# Shaping a minibinder for an AraC family regulator

The surface this binder covers runs along a helix of its target, an AraC family transcriptional regulator from Anaerolineae, and extends over neighbouring strands, loops and a short helical turn. The binder has 67 residues arranged in three helices.

Target sequence: MAYTCDLVERPTQPTLSIRTSSAVQDLPDVLGQSYGAISQYLAVLGESPAGAPFVGYYNMDMQDLDIEIGFPVSKELSGKGNIQTSEIQGGKFAATLHIGSYGEIESAYDALSRWMNENGHDSIGVSYEIYLNDPTRVQPNELQTKILFPLK

Starting binder sequence: MREMSEERIRAIRSRLDRLERHFREYGQPMIVAIILYKYEYLLESFGSNVDELLERVRRMIERVREQ

Predicted structure:
Amino acid sequence: MAYTCDLVERPTQPTLSIRTSSAVQDLPDVLGQSYGAISQYLAVLGESPAGAPFVGYYNMDMQDLDIEIGFPVSKELSGKGNIQTSEIQGGKFAATLHIGSYGEIESAYDALSRWMNENGHDSIGVSYEIYLNDPTRVQPNELQTKILFPLK
Amino acid sequence: MREMSEERIRAIRSRLDRLERHFREYGQPMIVAIILYKYEYLLESFGSNVDELLERVRRMIERVREQ
Repeated sequence: MAYTCDLVERPTQPTLSIRTSSAVQDLPDVLGQSYGAISQYLAVLGESPAGAPFVGYYNMDMQDLDIEIGFPVSKELSGKGNIQTSEIQGGKFAATLHIGSYGEIESAYDALSRWMNENGHDSIGVSYEIYLNDPTRVQPNELQTKILFPLK
Repeated sequence: MREMSEERIRAIRSRLDRLERHFREYGQPMIVAIILYKYEYLLESFGSNVDELLERVRRMIERVREQ
């Protein structure tokens, strides 16, 4: 798949999230536990997510990923326990869209990194995955995952 | 293909049990499907000792899509 890479500017997005560690092979379990906890807490608050669920990656050590798992929210909400008040800080991002199975996403990261090098953009070392569409309503080859690299 | 340890198989089975109970009551089929497809991808990289677990994940995906 050929990727279109863009510079985009986005406003600060309030979130509720859990910041934790995981080996890459444990991600399904860690994501499931975290999203379940945040969804349950949002229900207690009488709130709903404001958009698609996301993961933030703060390093690339596949045996010890530093990750943030969360939902955007429409206003700042108080945290509880390991669920924290947080945000995706606004600013400039390098962005691309991956269309296809989640297992094929590495090529999107490679394309975006190459594009940034060719265009002289510097990442702050964080990446976000945003799961844009509902896997229960589309085929695996129609899954859409937005990749964002915050820029310096 | 690599064989998954029995300890890890038990851990994943327990986590799937929790996923079934937890999300059924709170109605988050999109999130459940995301997690199940990621499990499917993980398990497909292993050998036959995860076949039963992989088949369970696939059945769970079918159920979630039917909701």

All structures and binding effects described here are computed predictions rather than measurements. Each mutant is made from, and compared with, the best design so far, called the reference. Residues belong to the binder unless marked as the target's.

## Helix 2 and its neighbours

Which is predicted to bind more tightly, the starting design or a mutant with histidine in place of Lys38?

Result: The mutant, which becomes the reference. The starting design has no reliable placement on the target. Now His38, in helix 2, nestles among target Pro28, Leu31, Tyr102 and Tyr131 and hydrogen-bonds to the last. A compact polar ring plausibly suits this largely hydrophobic site better than a charged chain.

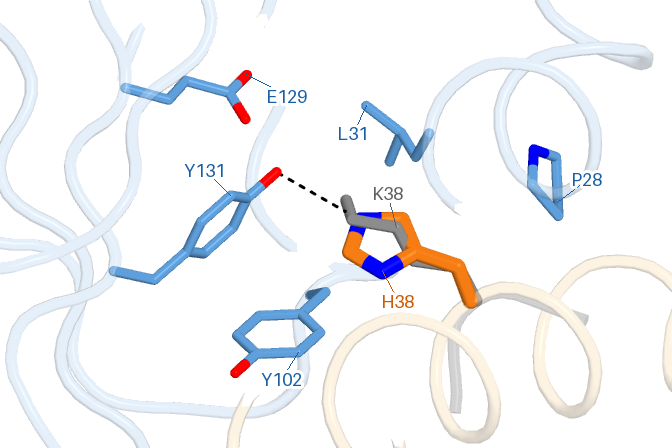
Histidine (orange) in place of Lys38 (gray), with target residues including Pro28, Leu31, Tyr102 and Tyr131 (blue). The close-ups each come from a single predicted structure, whose polar contacts are dashed; the text follows the consensus of the predictions, so the two can differ.

Is a mutant with arginine in place of Tyr26 and methionine in place of Ile31 modelled as a stronger binder or a weaker one?

Result: A weaker one, with no dependable binding mode. In the reference, Ile31 of helix 2 rests against target Tyr35, Pro53 and Phe71, while Tyr26 of helix 1 grazes target Gln40. Either replacement could be responsible.

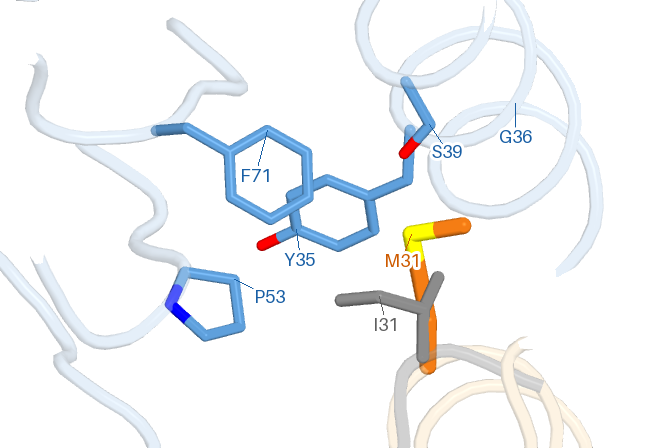
Methionine in place of Ile31, with target Tyr35, Pro53 and Phe71.

Would you expect valine in place of Ile35 to push affinity up or down?

Result: Up, by prediction, and Val35 is kept. Both side chains meet target Leu31 and Gly32, and Tyr26 now settles against target Gln40. The smaller valine may let helix 2 sit closer to the target's helix.

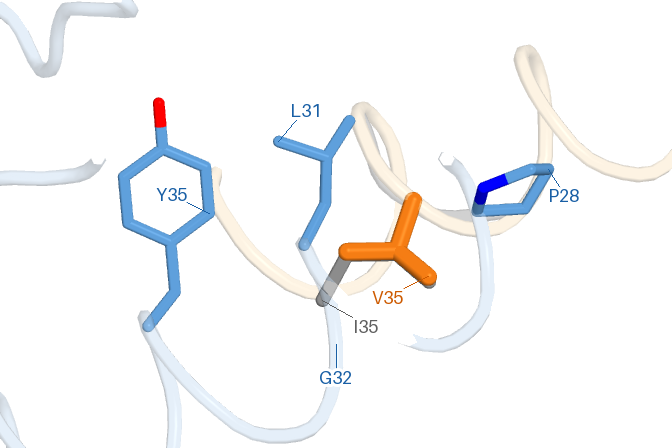
Valine in place of Ile35, with target Pro28, Leu31, Gly32 and Tyr35.

## Along helix 1

True or false: arginine in place of Ala11 boosts predicted affinity?

Result: True, by a large margin, and this mutant becomes the reference. Ala11 has no lasting contact, whereas the long, positive arginine forms a salt bridge with target Asp26, the likely source of the gain. Arg15 also comes to lie against target Gln33, although Arg8 gives up its bonds to target Asp29 and the backbone of target Gln25.

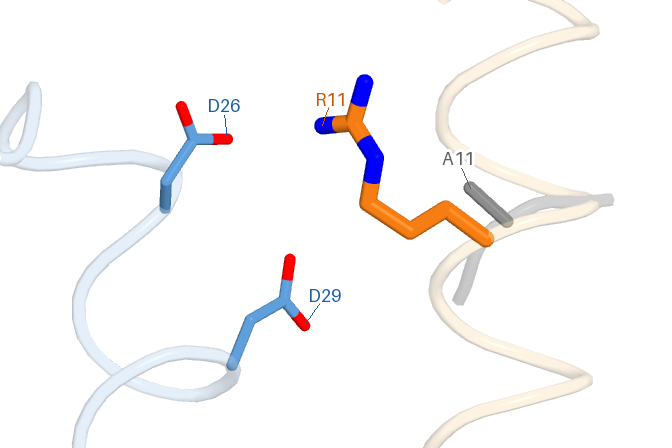
Arginine in place of Ala11, with target Asp26 and Asp29.

## Around target Pro135

Which is expected to bind more tightly, the reference or a mutant with leucine in place of Ala33 and glutamine in place of His38?

Result: The reference, by far. Its Ala33, in helix 2, sits against target Pro135, and its His38 supplies ring packing and the bond to target Tyr131. The mutant cannot be placed reliably, perhaps because of crowding at 33, loss of the ring, or both.

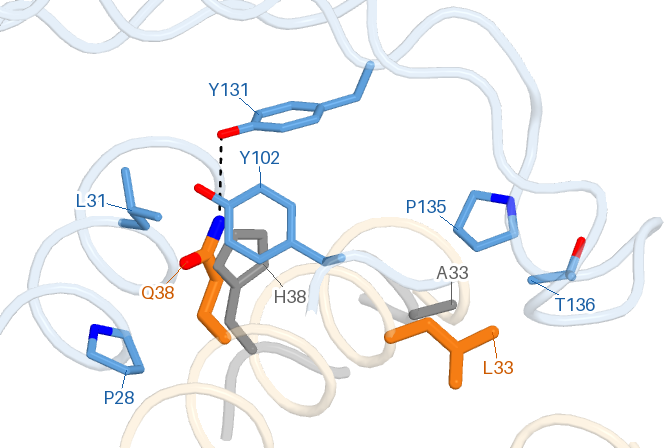
Leucine in place of Ala33 and glutamine in place of His38, with target Tyr102, Tyr131 and Pro135.

With alanine in place of Val64 and glutamine in place of Arg65, is the binder predicted to be stronger or weaker?

Result: Much weaker. In helix 3, either residue at 64 only brushes target Thr136. Arg65 hydrogen-bonds to the backbone of target Pro135 and Val138, and the shorter glutamine loses the latter bond. That loss may matter, though the replacements are not separated.

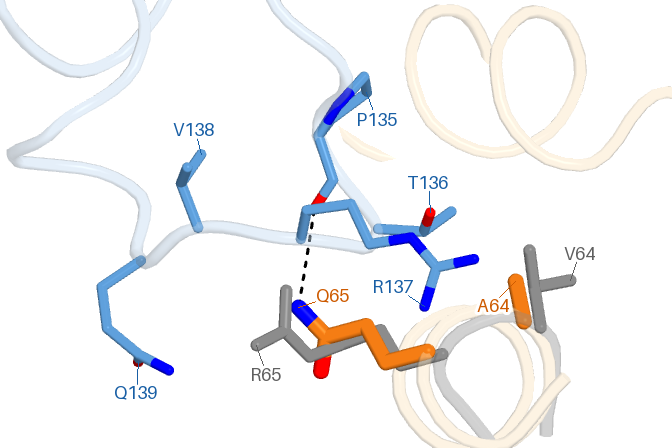
Alanine in place of Val64 and glutamine in place of Arg65, with target Pro135, Thr136 and Val138.

Does arginine in place of Met30 move computed affinity up or down?

Result: Sharply down. Met30, early in helix 2, lies along target Asn133, Asp134 and Pro135, and the mutant finds no convincing position on the target. The contacts do not explain why.

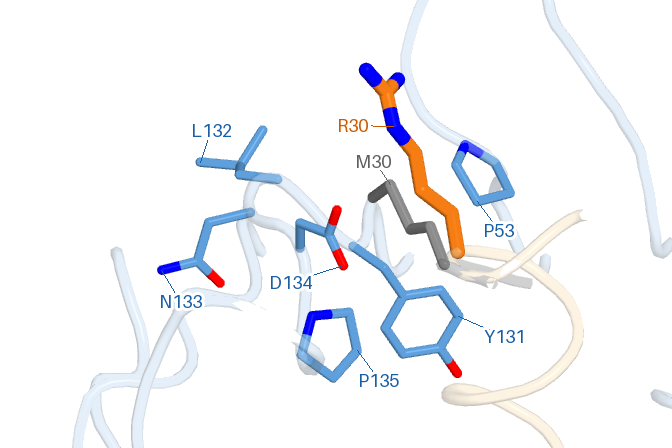
Arginine in place of Met30, laid onto the earlier design's pose, with target Asn133, Asp134 and Pro135.

True or false: isoleucine in place of Ala33, with methionine in place of Tyr39, raises modelled affinity?

Result: False; it falls steeply, and the binding mode becomes uncertain. Tyr39 of helix 2 leans on target Pro28 and Asp29, donating a hydrogen bond to the aspartate that methionine cannot supply. Extra bulk beside target Pro135 may also contribute.

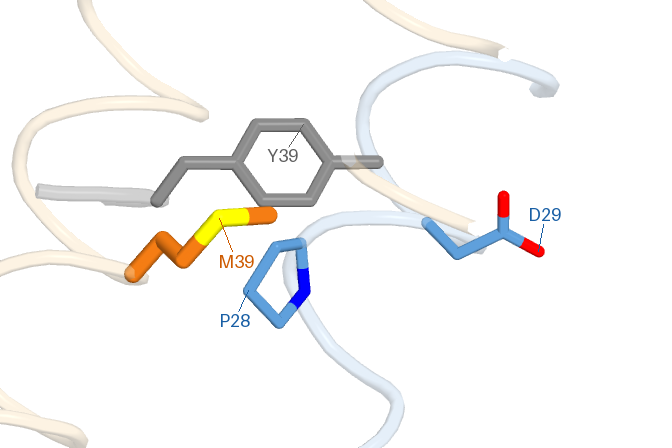
Methionine in place of Tyr39, with target Pro28 and Asp29.

Compare the reference with a mutant carrying methionine in place of Ala33 and lysine in place of Arg65: which is predicted to hold the target more tightly?

Result: The reference, by a wide margin. Met33 extends past target Pro135 to Thr136, while Lys65 retains only the backbone bond to target Val138. The binder shifts, parting Arg8 from target Asp26, Met30 from target Asp134 and Ile31 from target Pro53. Keeping a positive charge at 65 is not enough in this pairing.

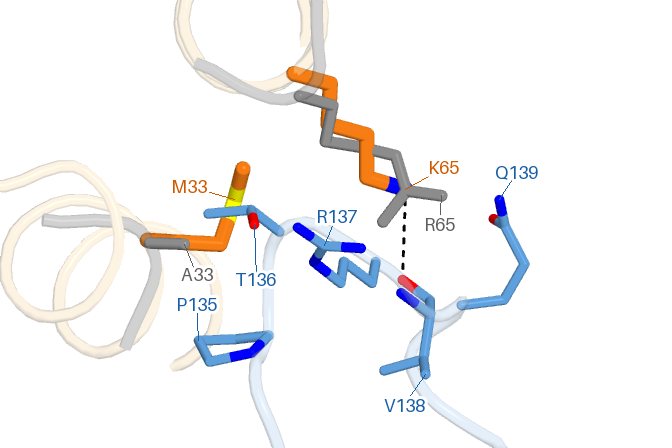
Methionine in place of Ala33 and lysine in place of Arg65, with target Pro135, Thr136 and Val138.

Does alanine in place of Ile34 make a stronger or a weaker binder in the model?

Result: A far weaker one, without a trustworthy placement. Ile34 reaches from helix 2 to target Tyr102, Tyr131 and Pro135. A lone methyl group probably leaves the space among these rings unfilled.

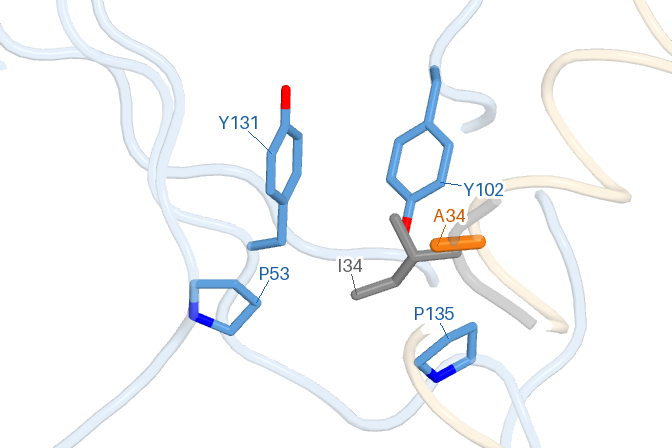
Alanine in place of Ile34, with target Pro53, Tyr102, Tyr131 and Pro135.

Which way would you expect glutamine in place of Met30 to push affinity?

Result: Neither way, the prediction suggests, so the reference stands. Gln30 loses touch with target Asn133 but stays against target Asp134 and Pro135. This position appears to tolerate a polar chain of similar length.

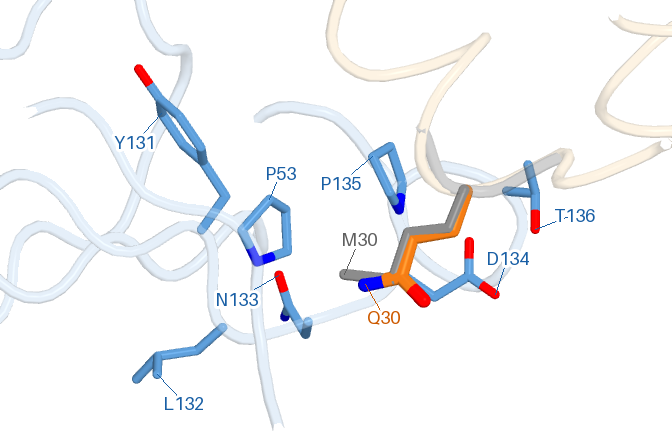
Glutamine in place of Met30, with target Asn133, Asp134 and Pro135.

## The length of helix 2 and the adjoining loop

True or false: glutamine in place of Leu42 improves computed affinity?

Result: False; it drops greatly. Leu42 covers target Gln25 and Pro28, whereas glutamine keeps the proline contact and bonds to the backbone of target Val24. The binder moves, separating Arg8 from target Asp26 and Arg15 from target Gln33. The new hydrogen bond seems a poor trade for nonpolar packing.

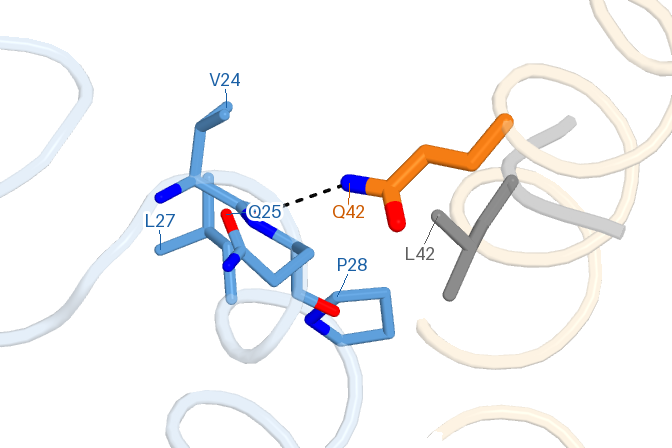
Glutamine in place of Leu42, with target Val24, Gln25 and Pro28.

Which better describes a mutant with arginine in place of Met30 and tyrosine in place of Phe46: a stronger predicted binder or a weaker one?

Result: A stronger one, and both replacements carry forward. Arg30 hydrogen-bonds to the backbone of target Tyr131 and Leu132 and, like methionine, rests on target Asp134. Loop residue Tyr46 skims target Gln25, where phenylalanine has no persistent contact, and His22 eases away from target Gly36. Since Arg30 alone fares much worse, Tyr46 matters in this combination, though its faint contact does not explain how.

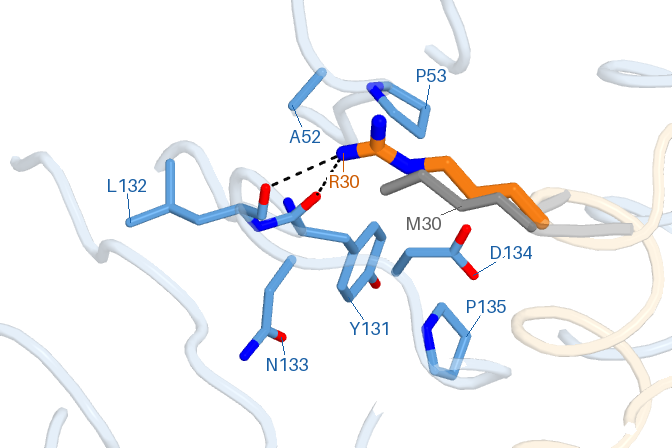
Arginine in place of Met30, with target Tyr131, Leu132 and Asp134.

Which is modelled to bind more tightly, the reference or a mutant with just isoleucine in place of Ala33?

Result: The reference. Ile33 still meets target Pro135, while Pro29 gains contact with target Thr136 and Tyr37 with target Leu143. However, Arg65 no longer lies against target Thr136. Bulk at 33 probably disturbs the local fit, consistent with the paired mutants that enlarge this residue.

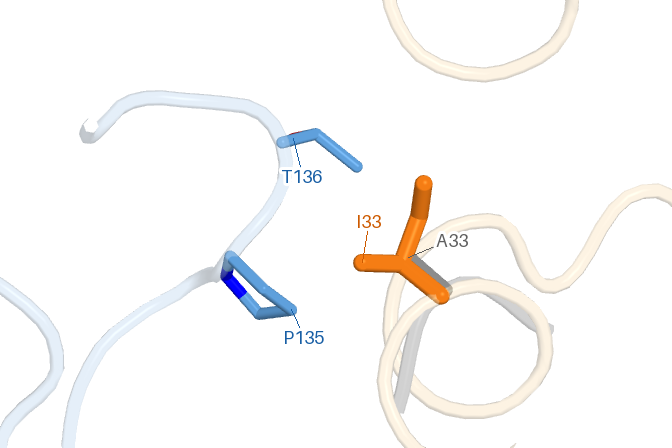
Isoleucine in place of Ala33, with target Pro135 and Thr136.

Is binding expected to be stronger or weaker with lysine in place of Ile9 and glutamate in place of Tyr41?

Result: Far weaker, with no well-defined complex. Ile9 of helix 1 has no regular target partner, but Tyr41 of helix 2 lies on target Gly103 and bonds to its backbone. Losing the tyrosine is a plausible cause, although Lys9 could also unsettle the binder's own fold.

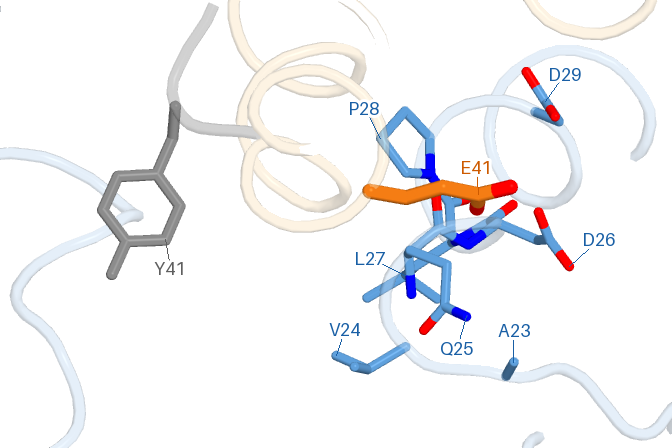
Glutamate in place of Tyr41, laid onto the earlier design's pose, with target Ala23 through Asp29.

Does leucine in place of Ile34 send predicted affinity up or down?

Result: Neither, it seems, and Ile34 stays. Leucine remains against target Tyr102 and Tyr131 and trades target Pro135 for target Tyr35 and Pro53, while His38 loses its hydrogen bond. Set beside the alanine mutant, this suggests that hydrophobic volume matters more than branching here.

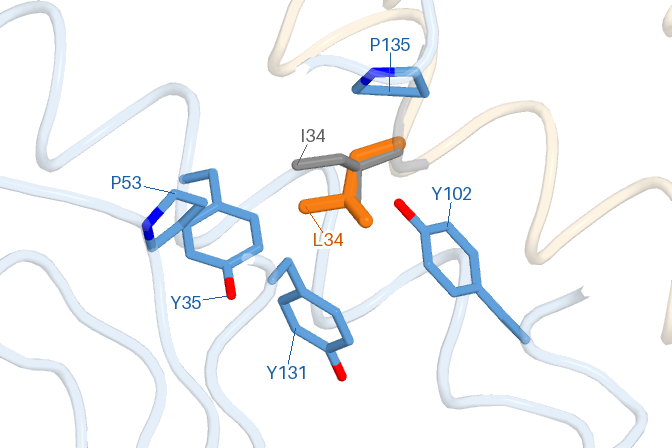
Leucine in place of Ile34, with target Tyr35, Pro53, Tyr102 and Tyr131.

## The flanking helices

True or false: glutamine in place of both His22 and Val64 increases modelled affinity?

Result: False; it decreases substantially. Gln22, in helix 1, loses histidine's light touch on target Gly36 and Gln40, while Gln64 sits more fully against target Thr136. Arg65 gains contact with target Pro140, but Tyr26 leaves target Gln40, Ile34 leaves target Tyr102, and Tyr41 loses its bond to target Gly103. These scattered losses may explain the drop, without singling out either replacement.

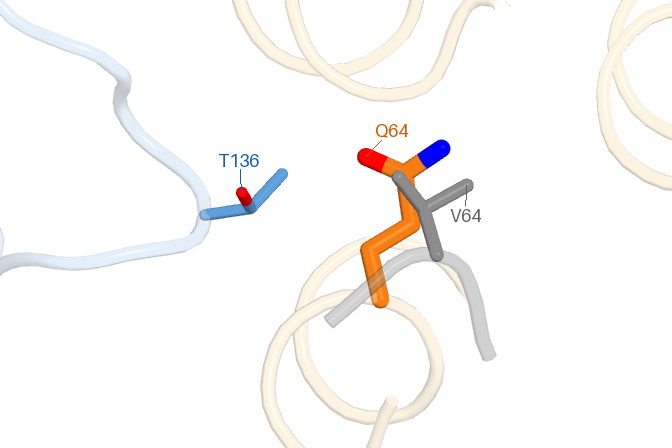
Glutamine in place of Val64, with target Thr136.

Which is predicted to bind more tightly, the reference or a mutant with glycine in place of Arg15 and leucine in place of His22?

Result: The mutant, and both replacements are kept. Leu22 settles onto target Gly36, whose lack of a side chain may leave room for nonpolar packing. Gly15 gives up arginine's hold on target Asp29 and Gln33, only grazing the aspartate, but Arg18 steps in with a salt bridge to the former and contact with the latter. Val35 gains contact with target Pro28, while Tyr39 loses its hydrogen bond. Neither replacement can be credited alone.

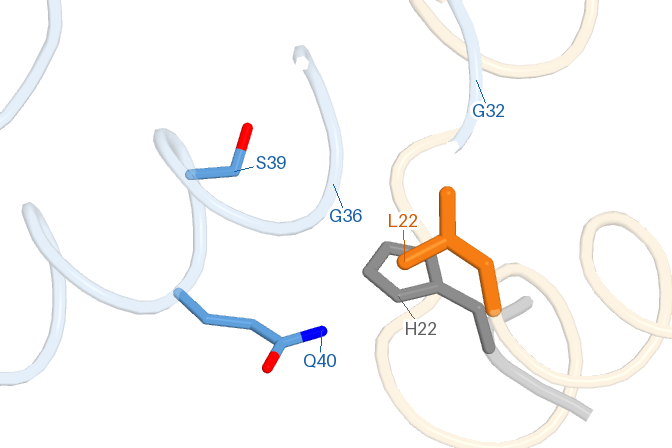
Leucine in place of His22, with target Gly32, Gly36, Ser39 and Gln40.

## The whole interface

That mutant is the best design overall, with a confidently modelled interface and far better predicted binding than the start. It carries Arg11, Gly15, Leu22, Arg30, Val35, His38 and Tyr46.

Final binder sequence: MREMSEERIRRIRSGLDRLERLFREYGQPRIVAIVLYHYEYLLESYGSNVDELLERVRRMIERVREQ

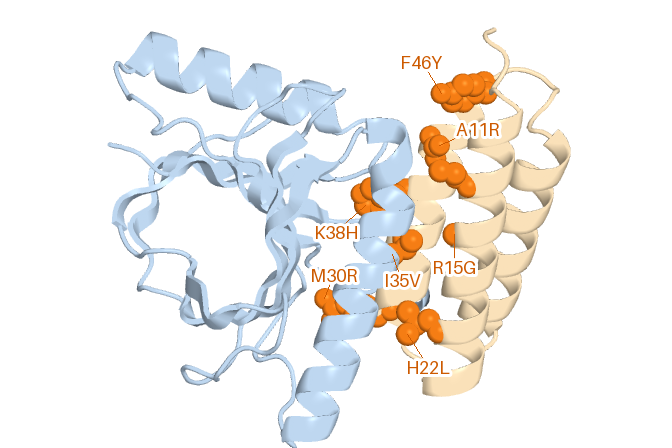
The final complex, with the target pale blue, the binder pale orange and side chains that differ from the start as orange spheres.

What does this target want from a binder? The predictions favor a largely hydrophobic face on helix 2: Ile31 against target Tyr35, Pro53 and Phe71, isoleucine or leucine at 34, a compact valine at 35 and leucine at 42. His38 combines packing with a hydrogen bond to target Tyr131, and tyrosines at 37, 39 and 41 border this core, though none is tested alone.

Around it, the models favor arginines: at 8, 11 and 18 facing the acidic target Asp26 and Asp29, with the clearest evidence for 11, and at 65 reaching the target backbone. Arg30 is favored only alongside Tyr46, and Gly15 and Leu22 are supported only as a pair.

The predictions argue against enlarging Ala33, trimming Ile34 to alanine or putting polar glutamine at 42. Replacing Ile31, His38, Tyr39, Tyr41 or Arg65 also looks risky, although that evidence comes from paired replacements.